E53 stands out on this target: it is an acid on a strand, in a neighborhood crowded with basic residues. R51, R86, R89, R119 and K75 all lie within the same site, along with the small hydrophobic surfaces of P48, L71 and F88. The target is an ester cyclase from Actinomycetota, and the binder is an antibody Fv, a heavy and a light variable domain.

The target sequence is: MESENAQQFDITMETFDHPRYEIIPTGDVYDGPEEVAGYYRETRSAFPDQRNEGAVFWHTDEGVVTEFYLLGTMKGAIRGFPPTGRSFRVRMTAYFIFAPKSDGIIIERIYFDLYTFLRQIGLLEAAALTGREFPADGGIPIEEDR

The starting heavy and light chains are: VH: QVQLQESGAEVMKPGASVKISCKATGYTSDDSDDEWVKQRPGHGLEWIGEINMEKKKAYYNEKFKGKATFTADTSSNTAYMQLSSLTSEDSAVYYCARYEKEDEYWGQGTTLTVSS VL: DIELTQSPATLSVTPGDSVSLSCRASQSVDEILHWYQQKSHESPRLLIKYVDTRTSGIPSRFSGSGSGTDFTLSINSVETEDFGMYFCQQGYVVPRTFGGGTKLEIK

Backbone model:
């Protein structure tokens, strides 16, 4: 029941007038209904069995923080990587921020362990082979769309 | 609760085909997957593959490609597995399973006997 | 395919004993390892998912541990209803595979 609620919470982002999805580990931002829908289609295609489990919730003055396991299997290509057939299970934190004076905007800010995710789905070696180094200014390694 | 009811036991001749059904009752999500597993005495459990009930997309264990074919009837919430060109090696109990609401549900098993 | 090797093949115990069942994978399956129970003439039942998470209705005497290639199912104070077959299953790499099983039987 709780994992279904977390899943439905994610799906509800598409119904807001101005959704904004921020993926902190990669620095990716999807702003507005078209970009958010595009991200959702891409991830559904690559991970068609994606689901949430074990959700817990905390309320803040600005919104809701939830923590859950995200589960799935890489059954489709994404960003130029062919499907690996490997499954993943990573702990996620999502902060849903509802602006008090701004009707229709909602931000979903996502935190997770990118290293574990890439290792599990079999892409860690590919990421290393791209020659990616951590920038001296603390930037996050980002995979190019492939 | 979700319950899976499989079709009854079958006795078949070599070379024939058989279709095993797996009907789910109770609440299931639209996007659930039906999995199929083979069990022979002394050989343990083998995953045959899965089919998504909504998208009707099937994924097969390579060992069973050409042997097993999955279909789904979303309106009746029933999955099907057809086994073709039966041999004695296909004699087994066949289970369907679904993962729903953080738990996994299994059919009662369908015994297939292929007599020479 | 990832091979899962379960040991021992048979484990004979008296109710009240505590036992550990081993599952070893031929390569890492990360934490995507599950345990099933199958009693005589019954369907398999998912007991523990993702190494250590009991499914609904599974008593706390069942616990799991491990990661990577080595996994353990523990049963504290075996009860008569616990006798049967136990299988591990990896869901990390397609095709999903099962171990050969451990039979837990009364001594």
């Amino acid at each position: 029941m709780e994992s279904e609620n977390a899943q439905q919470f994610d799906i509800t982002m598409e119904t807001f007038d101005h959704p904004r999805y921020e993926i902190i580990p990669t620095g990716d931002v999807y702003d507005g209904p078209e970009e958010v829908a595009g991200y959702y289609r891409e991830t559904r295609s690559a991970f068609p069995d994606q689901r949430n489990e074990g959700a817990v919730f905390w309320h803040t003055d600005e919104g809701v923080v939830t923590e859950f396991y995200l589960l799935g299997t890489m059954k489709g290509a994404i960003r130029g990587f062919p499907p690996t057939g490997r499954s993943f299970r990573v702990r996620m934190t999502a902060y849903f921020i509802f602006a008090p004076k701004s009707d229709g905007i909602i931000i979903e800010r996502i935190y997770f362990d990118l290293y574990t995710f890439l290792r599990q789905i079999g892409l860690l070696e590919a990421a290393a082979l791209t020659g990616r180094e951590f920038p001296a200014d603390g930037g996050i390694p980002i995979e190019e769309d492939r | 609760q979700v319950q899976l009811q499989e079709s009854g036991a079958e006795v078949m001749k070599p070379g024939a085909s058989v279709k095993i059904s797996c009907k789910a009752t109770g609440y299931t999500s639209d996007d659930s997957d039906d999995e199929w597993v083979k069990q022979r005495p002394g050989h343990g459990l083998e995953w045959i593959g899965e089919i998504n009930m909504e998208k009707k997309k099937a994924y097969y264990n390579e060992k069973f490609k050409g042997k097993a074919t999955f279909t789904a009837d979303t309106s009746s919430n029933t999955a099907y597995m057809q086994l073709s060109s039966l041999t004695s090696e296909d004699s087994a109990v066949y289970y369907c399973a679904r993962y729903e609401k953080e738990d996994e549900y299994w059919g009662q098993g369908t015994t297939l006997t292929v007599s020479s | 395919d990832i091979e899962l090797t379960q040991s021992p093949a048979t484990l004979s115990v008296t109710p009240g004993d505590s036992v550990s069942l081993s599952c070893r994978a031929s390569q890492s399956v990360d934490e995507i390892l599950h345990w099933y129970q199958q009693k005589s003439h019954e369907s398999p039942r998912l007991l523990i998912k993702y190494v250590d998470t009991r499914t609904s209705g599974i008593p706390s005497r069942f616990s799991g541990s491990g990661s990577g290639t080595d996994f353990t199912l523990s049963i504290n104070s075996v009860e008569t209803e616990d006798f049967g077959m136990y299988f591990c299953q990896q869901g990390y790499v397609v095709p999903r595979t099962f171990g050969g099983g451990t039979k837990l039987e009364i001594k």

Residues are numbered sequentially along each chain shown, not by an antibody scheme. Structures and outcomes alike are computed, not measured: a structure prediction model judges each interface, and no experiment has tested one.

In the starting model, heavy E50 pairs with target K75, while heavy Y99 and E102 sit over target E53. The light chain brings D30 to R119, E31 to R89 and K49 to E53, and its Y92 lies along R86, S87 and Q120. This design is the first template. Each candidate below mutates the current template and replaces it only if the prediction improves.

Problem: What happens when heavy Y59, in CDR-H2, loses its hydroxyl (Y59F) and light K49, a framework residue beside CDR-L2, becomes proline (K49P)?

Solution: The modelled interaction gets much weaker, and the template stays. There, heavy Y59 lies against target K75 and light K49 forms a salt bridge with target E53. The model finds no placement it trusts for the mutant. Proline cannot carry the charge that pairs with E53, which may be part of the cost, but the two mutations are not separated.

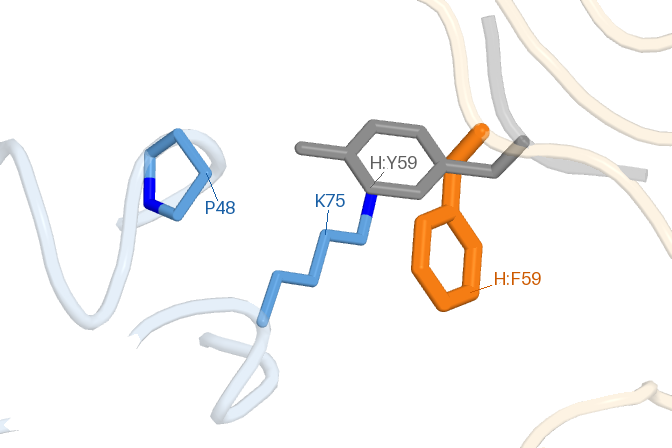
Heavy Y59F near target P48 and K75, with the old side chain in gray, the new one in orange and the target's residues in blue. Dashes in these pictures mark polar contacts in a single prediction; the text follows the consensus of the predictions, so the two can differ.

Problem: Can heavy K55 in CDR-H2 be cut back to alanine (K55A) while light R96 in CDR-L3 becomes asparagine (R96N)?

Solution: The modelled interaction holds level, so the template is kept. Heavy K55 only grazes target P48, and light R96 has no lasting contact with the target. After the mutations neither position touches it steadily. Little was there to lose, which probably explains the flat result.

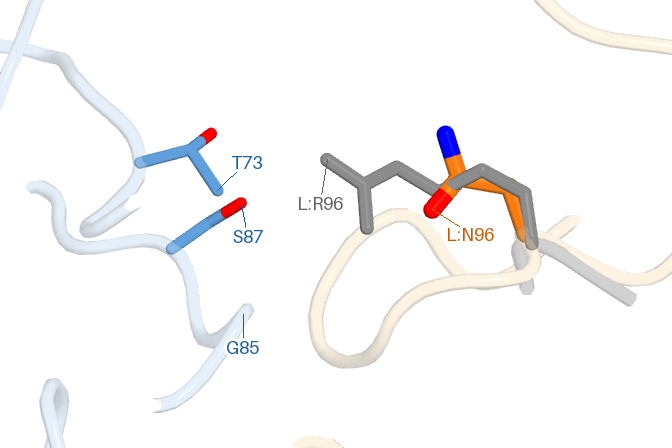
Light R96N, drawn with target T73, G85 and S87.

Problem: What does heavy D33, in CDR-H1, contribute, if glycine takes its place (D33G)?

Solution: The modelled interaction gets weaker without it, and the template is unchanged. D33 itself has only a marginal contact, with target D49. The visible losses are in CDR-H3, where heavy Y99 no longer packs against target E53 and heavy E102 no longer sits close to it. Glycine is flexible, so the mutation may act indirectly, by loosening the heavy loops.

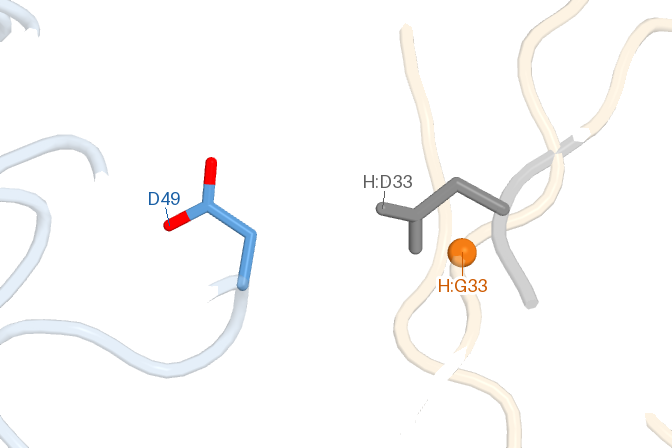
Heavy D33G beside target D49.

Problem: Light V93 and V94 sit side by side in CDR-L3, close to target G85 and R86. What if they become glutamate and leucine (V93E, V94L)?

Solution: The modelled interaction gets stronger, and this candidate becomes the template. Both valines make only slight contact. E93 now lies against target R86 and forms a salt bridge with it, while L94 covers T73, K75 and G85 and pairs backbone to backbone with G85. An acid facing an arginine and a larger hydrophobic side chain both plausibly help, though their shares cannot be divided.

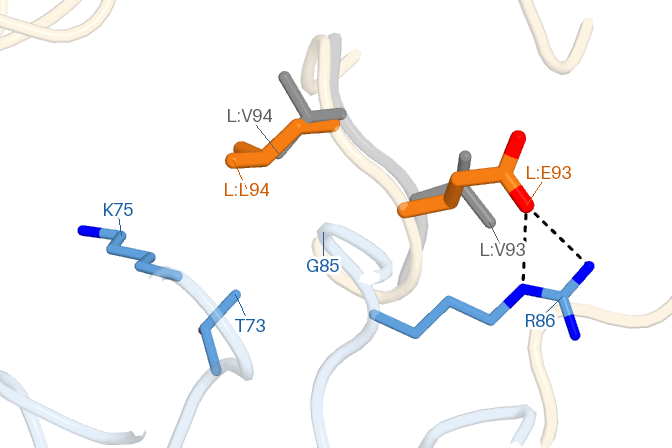
Light V93E and V94L with target T73, K75, G85 and R86.

Problem: How does the light chain fare with leucine at D30 in CDR-L1 (D30L) and phenylalanine at Y92 in CDR-L3 (Y92F)?

Solution: Much weaker is the verdict on the modelled interaction, and the template stays. Light D30 had a salt bridge with target R119 and a hydrogen bond to Q120. Light Y92 packed on R86 and Q120, with hydrogen bonds to S87 and Q120. No reliable pose survives. Leucine cannot replace an acid's charge opposite R119, a likely part of the loss, but Y92F changes at the same time.

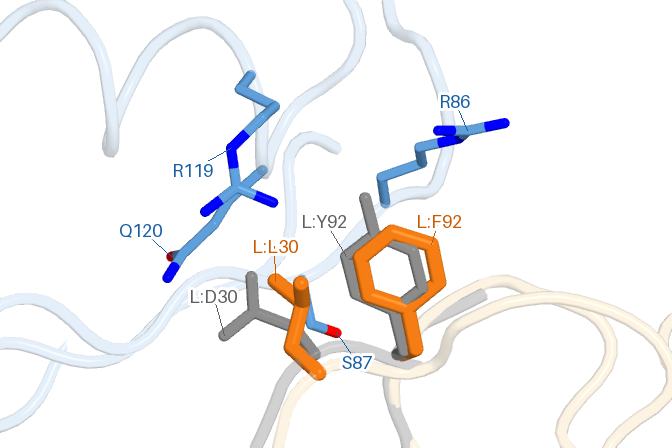
Light D30L and Y92F near target R86, S87, R119 and Q120.

Problem: Heavy E102 in CDR-H3 is shortened to aspartate (E102D), and light I32 in CDR-L1 becomes lysine (I32K). Does the site accept both?

Solution: The modelled interaction gets weaker, so the template does not change. Yet D102 still packs on target E53, as close to that like charge as before, and K32 still covers S87 and F88. Heavy D33 even gains a salt bridge with K75. Light Y92 trades its contacts with Q120 for a hydrogen bond to R86. These contacts do not clearly explain the drop.

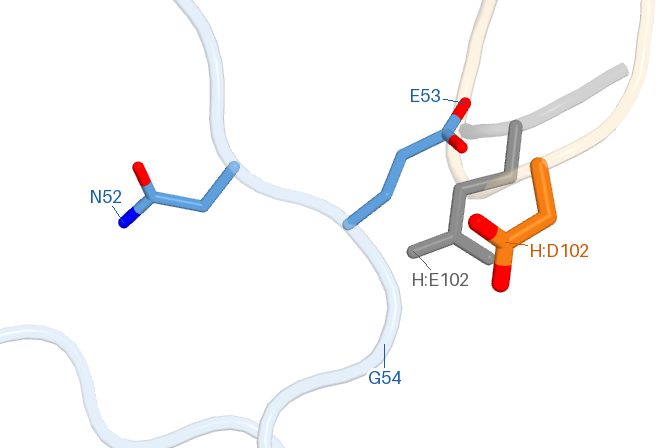
Heavy E102D with target N52, E53 and G54.

Problem: Heavy E102 sits near an acid of the target. What if its charge is reversed (E102R), while light R96 becomes leucine (R96L)?

Solution: The modelled interaction gets much weaker, and the template remains. On charge alone this is surprising: arginine should suit target E53, and leucine removes a positive charge close to K75. Still, the model settles on no dependable pose. The contacts do not say why, or which mutation matters more.

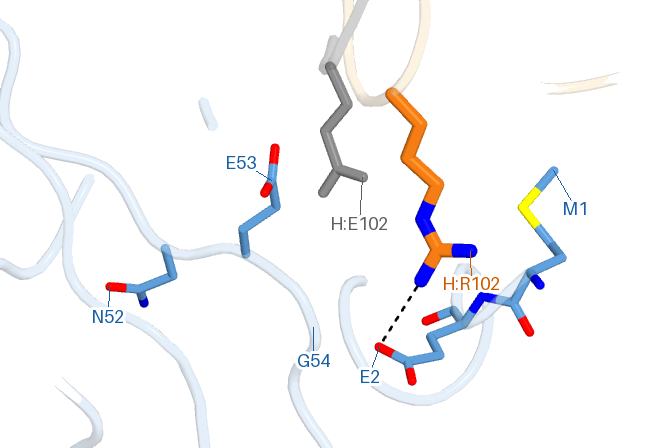
Heavy E102R with target M1, E2, N52, E53 and G54.

Problem: If light D30 becomes glutamine (D30Q), keeping its polarity but not its charge, is that enough?

Solution: Not quite: the modelled interaction gets weaker, and the template holds. Q30 still hydrogen-bonds to target R119, but the salt bridge is gone, as is the bond to Q120. With only one mutation, the loss belongs to this position. A neutral side chain probably answers R119 less well than an acid does.

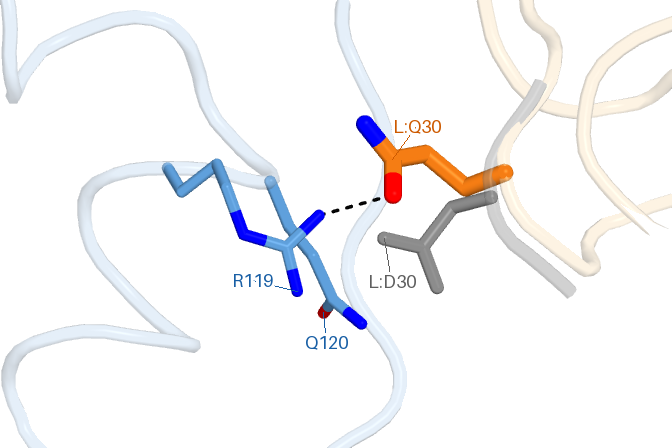
Light D30Q facing target R119 and Q120.

Problem: What follows when light Y50 in CDR-L2 becomes lysine (Y50K) and light Y92 becomes phenylalanine (Y92F)?

Solution: The template survives, because the modelled interaction gets much weaker. Light Y50 packed on target L71 and R89 and hydrogen-bonded to R51; Y92 held R86, S87 and Q120. The mutant has no pose worth trusting. Lysine brings a positive charge towards two arginines, which probably hurts, though Y92F may share the blame.

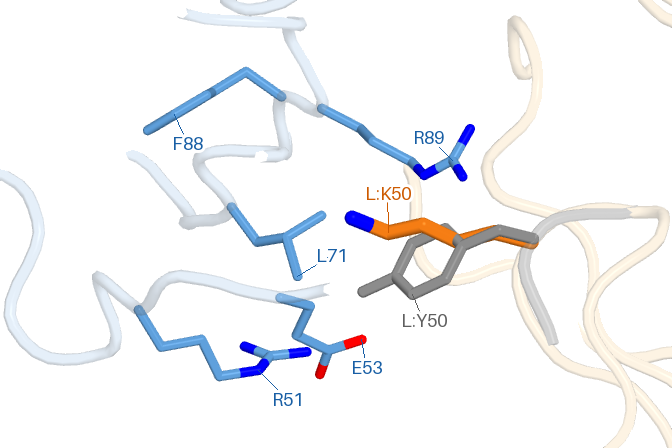
Light Y50K, laid onto the earlier design's pose, with target R51, E53, L71, F88 and R89.

Problem: Can heavy E50 in CDR-H2 become threonine (E50T) while light L94 is trimmed to valine (L94V)?

Solution: The modelled interaction gets much weaker, leaving the template as it was. Threonine has no charge, and the salt bridge between heavy E50 and target K75 disappears. V94 keeps its backbone pairing with G85 but no longer packs on T73, K75 and G85. Both losses plausibly count, and nothing here tells them apart.

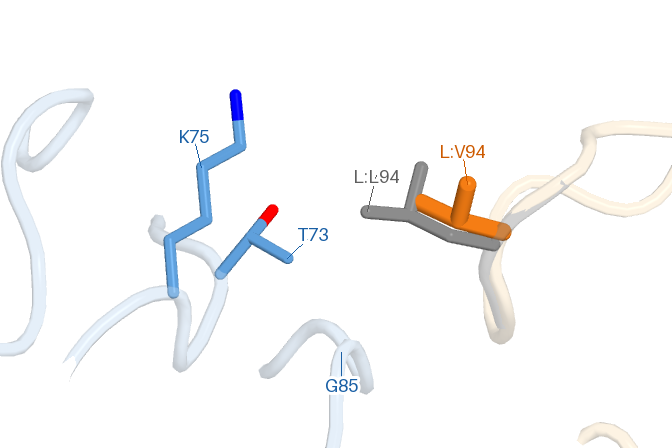
Light L94V over target T73, K75 and G85.

Problem: What does lysine at light position 32 do by itself (I32K)?

Solution: The modelled interaction stays about the same, and so does the template. K32 still packs on target S87 and F88 and adds a hydrogen bond to Q120. Light Y92 again swaps Q120 for R86. Lysine's long carbon chain can probably cover F88 much as isoleucine does. The earlier drop with E102D therefore points to that mutation, or to the pairing.

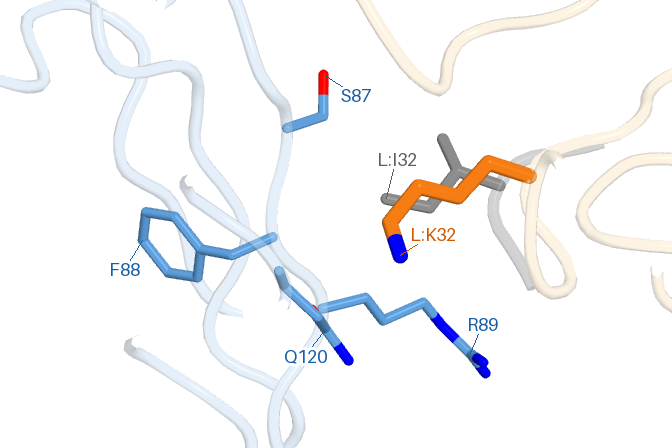
Light I32K with target S87, F88, R89 and Q120.

Problem: Heavy N52, in CDR-H2, has no steady contact with the target. What if it becomes leucine (N52L)?

Solution: The modelled interaction gets stronger, and L52 enters the template. The new side chain packs on target P48, and heavy K55 now does too. Swapping a polar side chain for a hydrophobic one beside a proline is a likely reason for the gain.

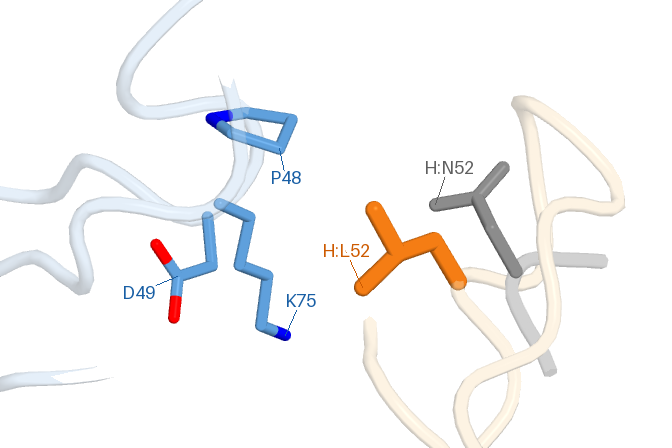
Heavy N52L near target P48, D49 and K75.

Problem: Light I32K returns, this time with tryptophan at light R96 (R96W). How does the pair do?

Solution: The modelled interaction gets stronger, and the pair is carried forward. W96 packs on target T73, which R96 barely reached. K32 stays on F88 and hydrogen-bonds to Q120 and the backbone of S87, while light Y92 gains a hydrogen bond to R86. Since I32K changed little alone, the broad aromatic W96, or its combination with K32, probably brings the gain.

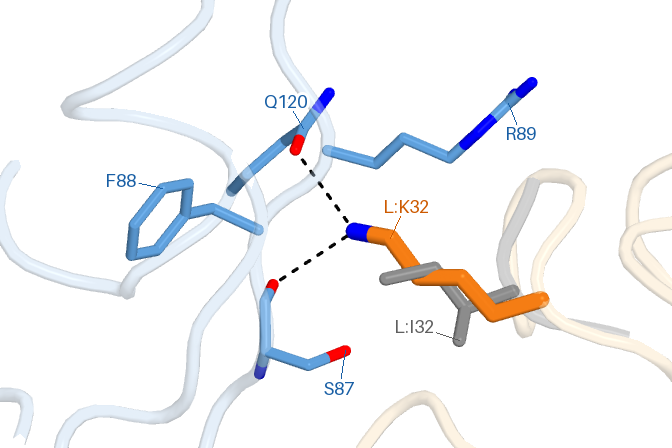
Light I32K with target S87, F88, R89 and Q120.

Problem: What if heavy Y99 in CDR-H3 becomes lysine (Y99K) and light L94 becomes arginine (L94R)?

Solution: The modelled interaction gets much weaker, and the template stands. It loses a tyrosine that packs on and hydrogen-bonds to target E53, and a leucine that covers T73, K75 and G85. No trustworthy pose remains. Arginine near K75 sets like charges against each other, a probable cost, but Y99K may matter as much.

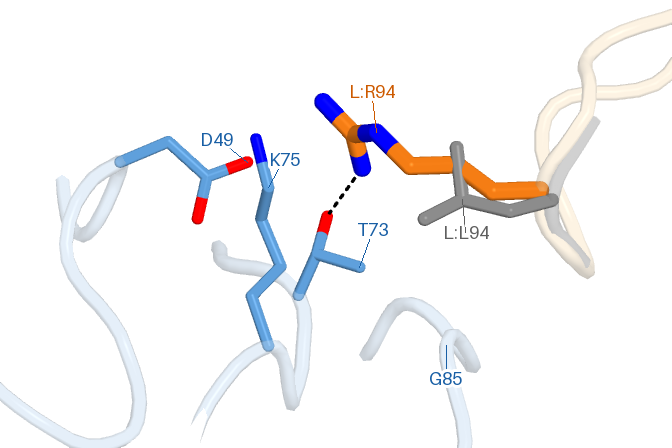
Light L94R with target D49, T73, K75 and G85.

Problem: Will CDR-L3 take glutamine at light G91 (G91Q) and tyrosine at light E93 (E93Y)?

Solution: It does, with no real change in the modelled interaction, so the template is retained. Q91 keeps the hydrogen bond its backbone makes to target S87, and Y93 still packs on R86. Contact with R86 seems open to either an acid or an aromatic ring here.

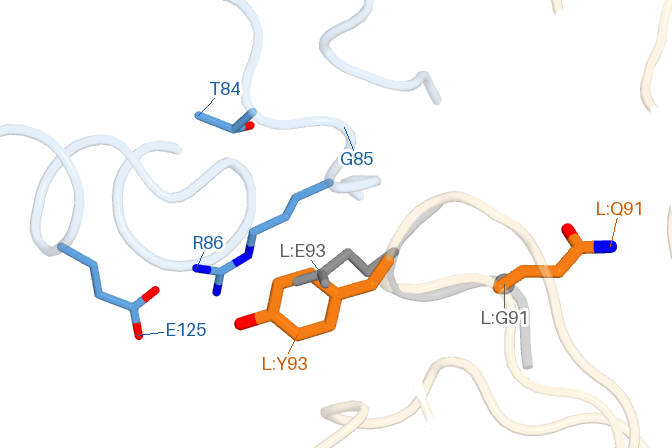
Light G91Q and E93Y with target T84, G85, R86 and E125.

Problem: Can aliphatic side chains stand in for two tyrosines, heavy Y99 (Y99I) and light Y92 (Y92L)?

Solution: The modelled interaction gets much weaker, and the template is not replaced. I99 loses target E53 and only brushes R51. L92 still packs on R86 and keeps its backbone bonds to S87, but not the hydrogen bond to R86. The whole pose shifts. Neither new side chain can hydrogen-bond, which likely contributes, though the two effects remain mixed.

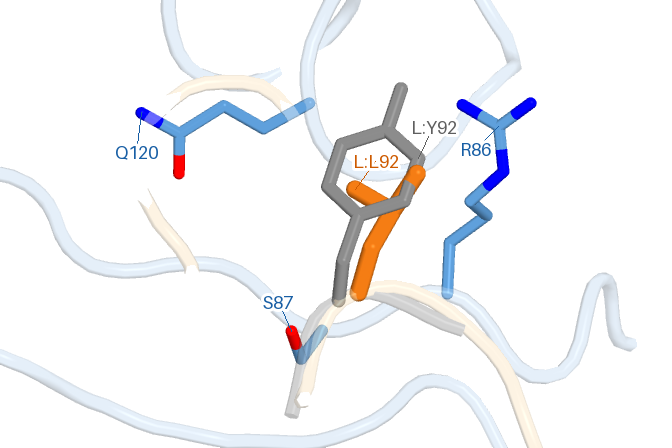
Light Y92L with target R86, S87 and Q120.

Problem: Are heavy D31 in CDR-H1 and the hydroxyl of light Y50 needed, if they become glycine and phenylalanine (D31G, Y50F)?

Solution: Apparently not: the modelled interaction is about as strong as before, and the template stays. D31 barely met target Q50. F50 still packs on L71 and R89, as Y50 did, so the aromatic ring probably does most of the work there.

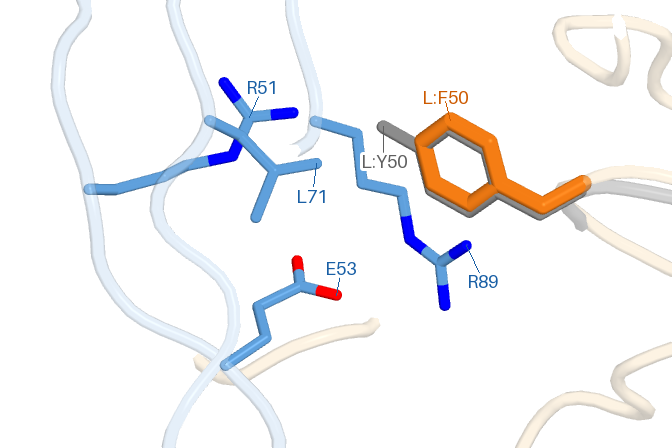
Light Y50F with target R51, E53, L71 and R89.

The best design is therefore the template carrying heavy N52L and light I32K, V93E, V94L and R96W. Its predicted interaction is much stronger than that of the start.

The final heavy and light chains are: VH: QVQLQESGAEVMKPGASVKISCKATGYTSDDSDDEWVKQRPGHGLEWIGEILMEKKKAYYNEKFKGKATFTADTSSNTAYMQLSSLTSEDSAVYYCARYEKEDEYWGQGTTLTVSS VL: DIELTQSPATLSVTPGDSVSLSCRASQSVDEKLHWYQQKSHESPRLLIKYVDTRTSGIPSRFSGSGSGTDFTLSINSVETEDFGMYFCQQGYELPWTFGGGTKLEIK

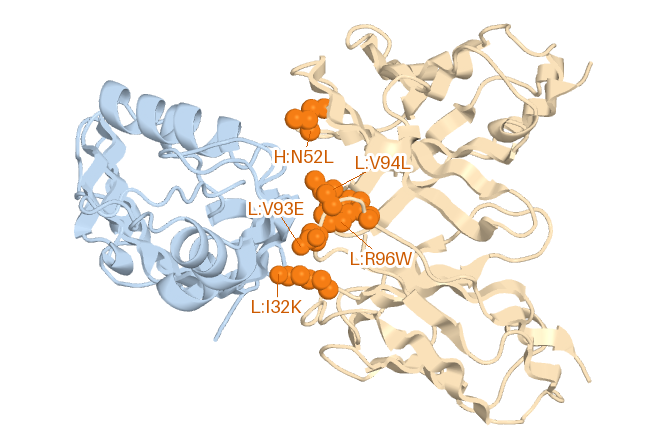
The whole final complex, with the target in pale blue, the binder in pale orange and the side chains that differ from the start as orange spheres.

What does this target want from a binder? The predictions favor acids facing its basic residues. Light D30 is the clearest case: glutamine alone weakens the model opposite R119. Heavy E50 opposite K75 looks similar, though it was only tested alongside L94V. Light E31 pairs with R89 but was never varied.

Around E53, the predictions favor keeping heavy Y99, heavy E102 and light K49. Every replacement there did worse, but always with a partner mutation, and E102R warns that matching charges is not enough.

Hydrophobic side chains suit the edges: leucine at heavy 52 against P48, leucine at light 94 over T73, K75 and G85, and probably tryptophan at light 96 on T73. Light 50 wants an aromatic ring, with or without its hydroxyl. Light Y92 is best left as tyrosine, though its replacements were never tested alone. Light 32, 91 and 93 appear more tolerant.

What to avoid is extra positive charge near K75, R51 and R89, the loss of the acid facing R119, and glycine at heavy D33, which weakens the prediction despite that residue's slight contact.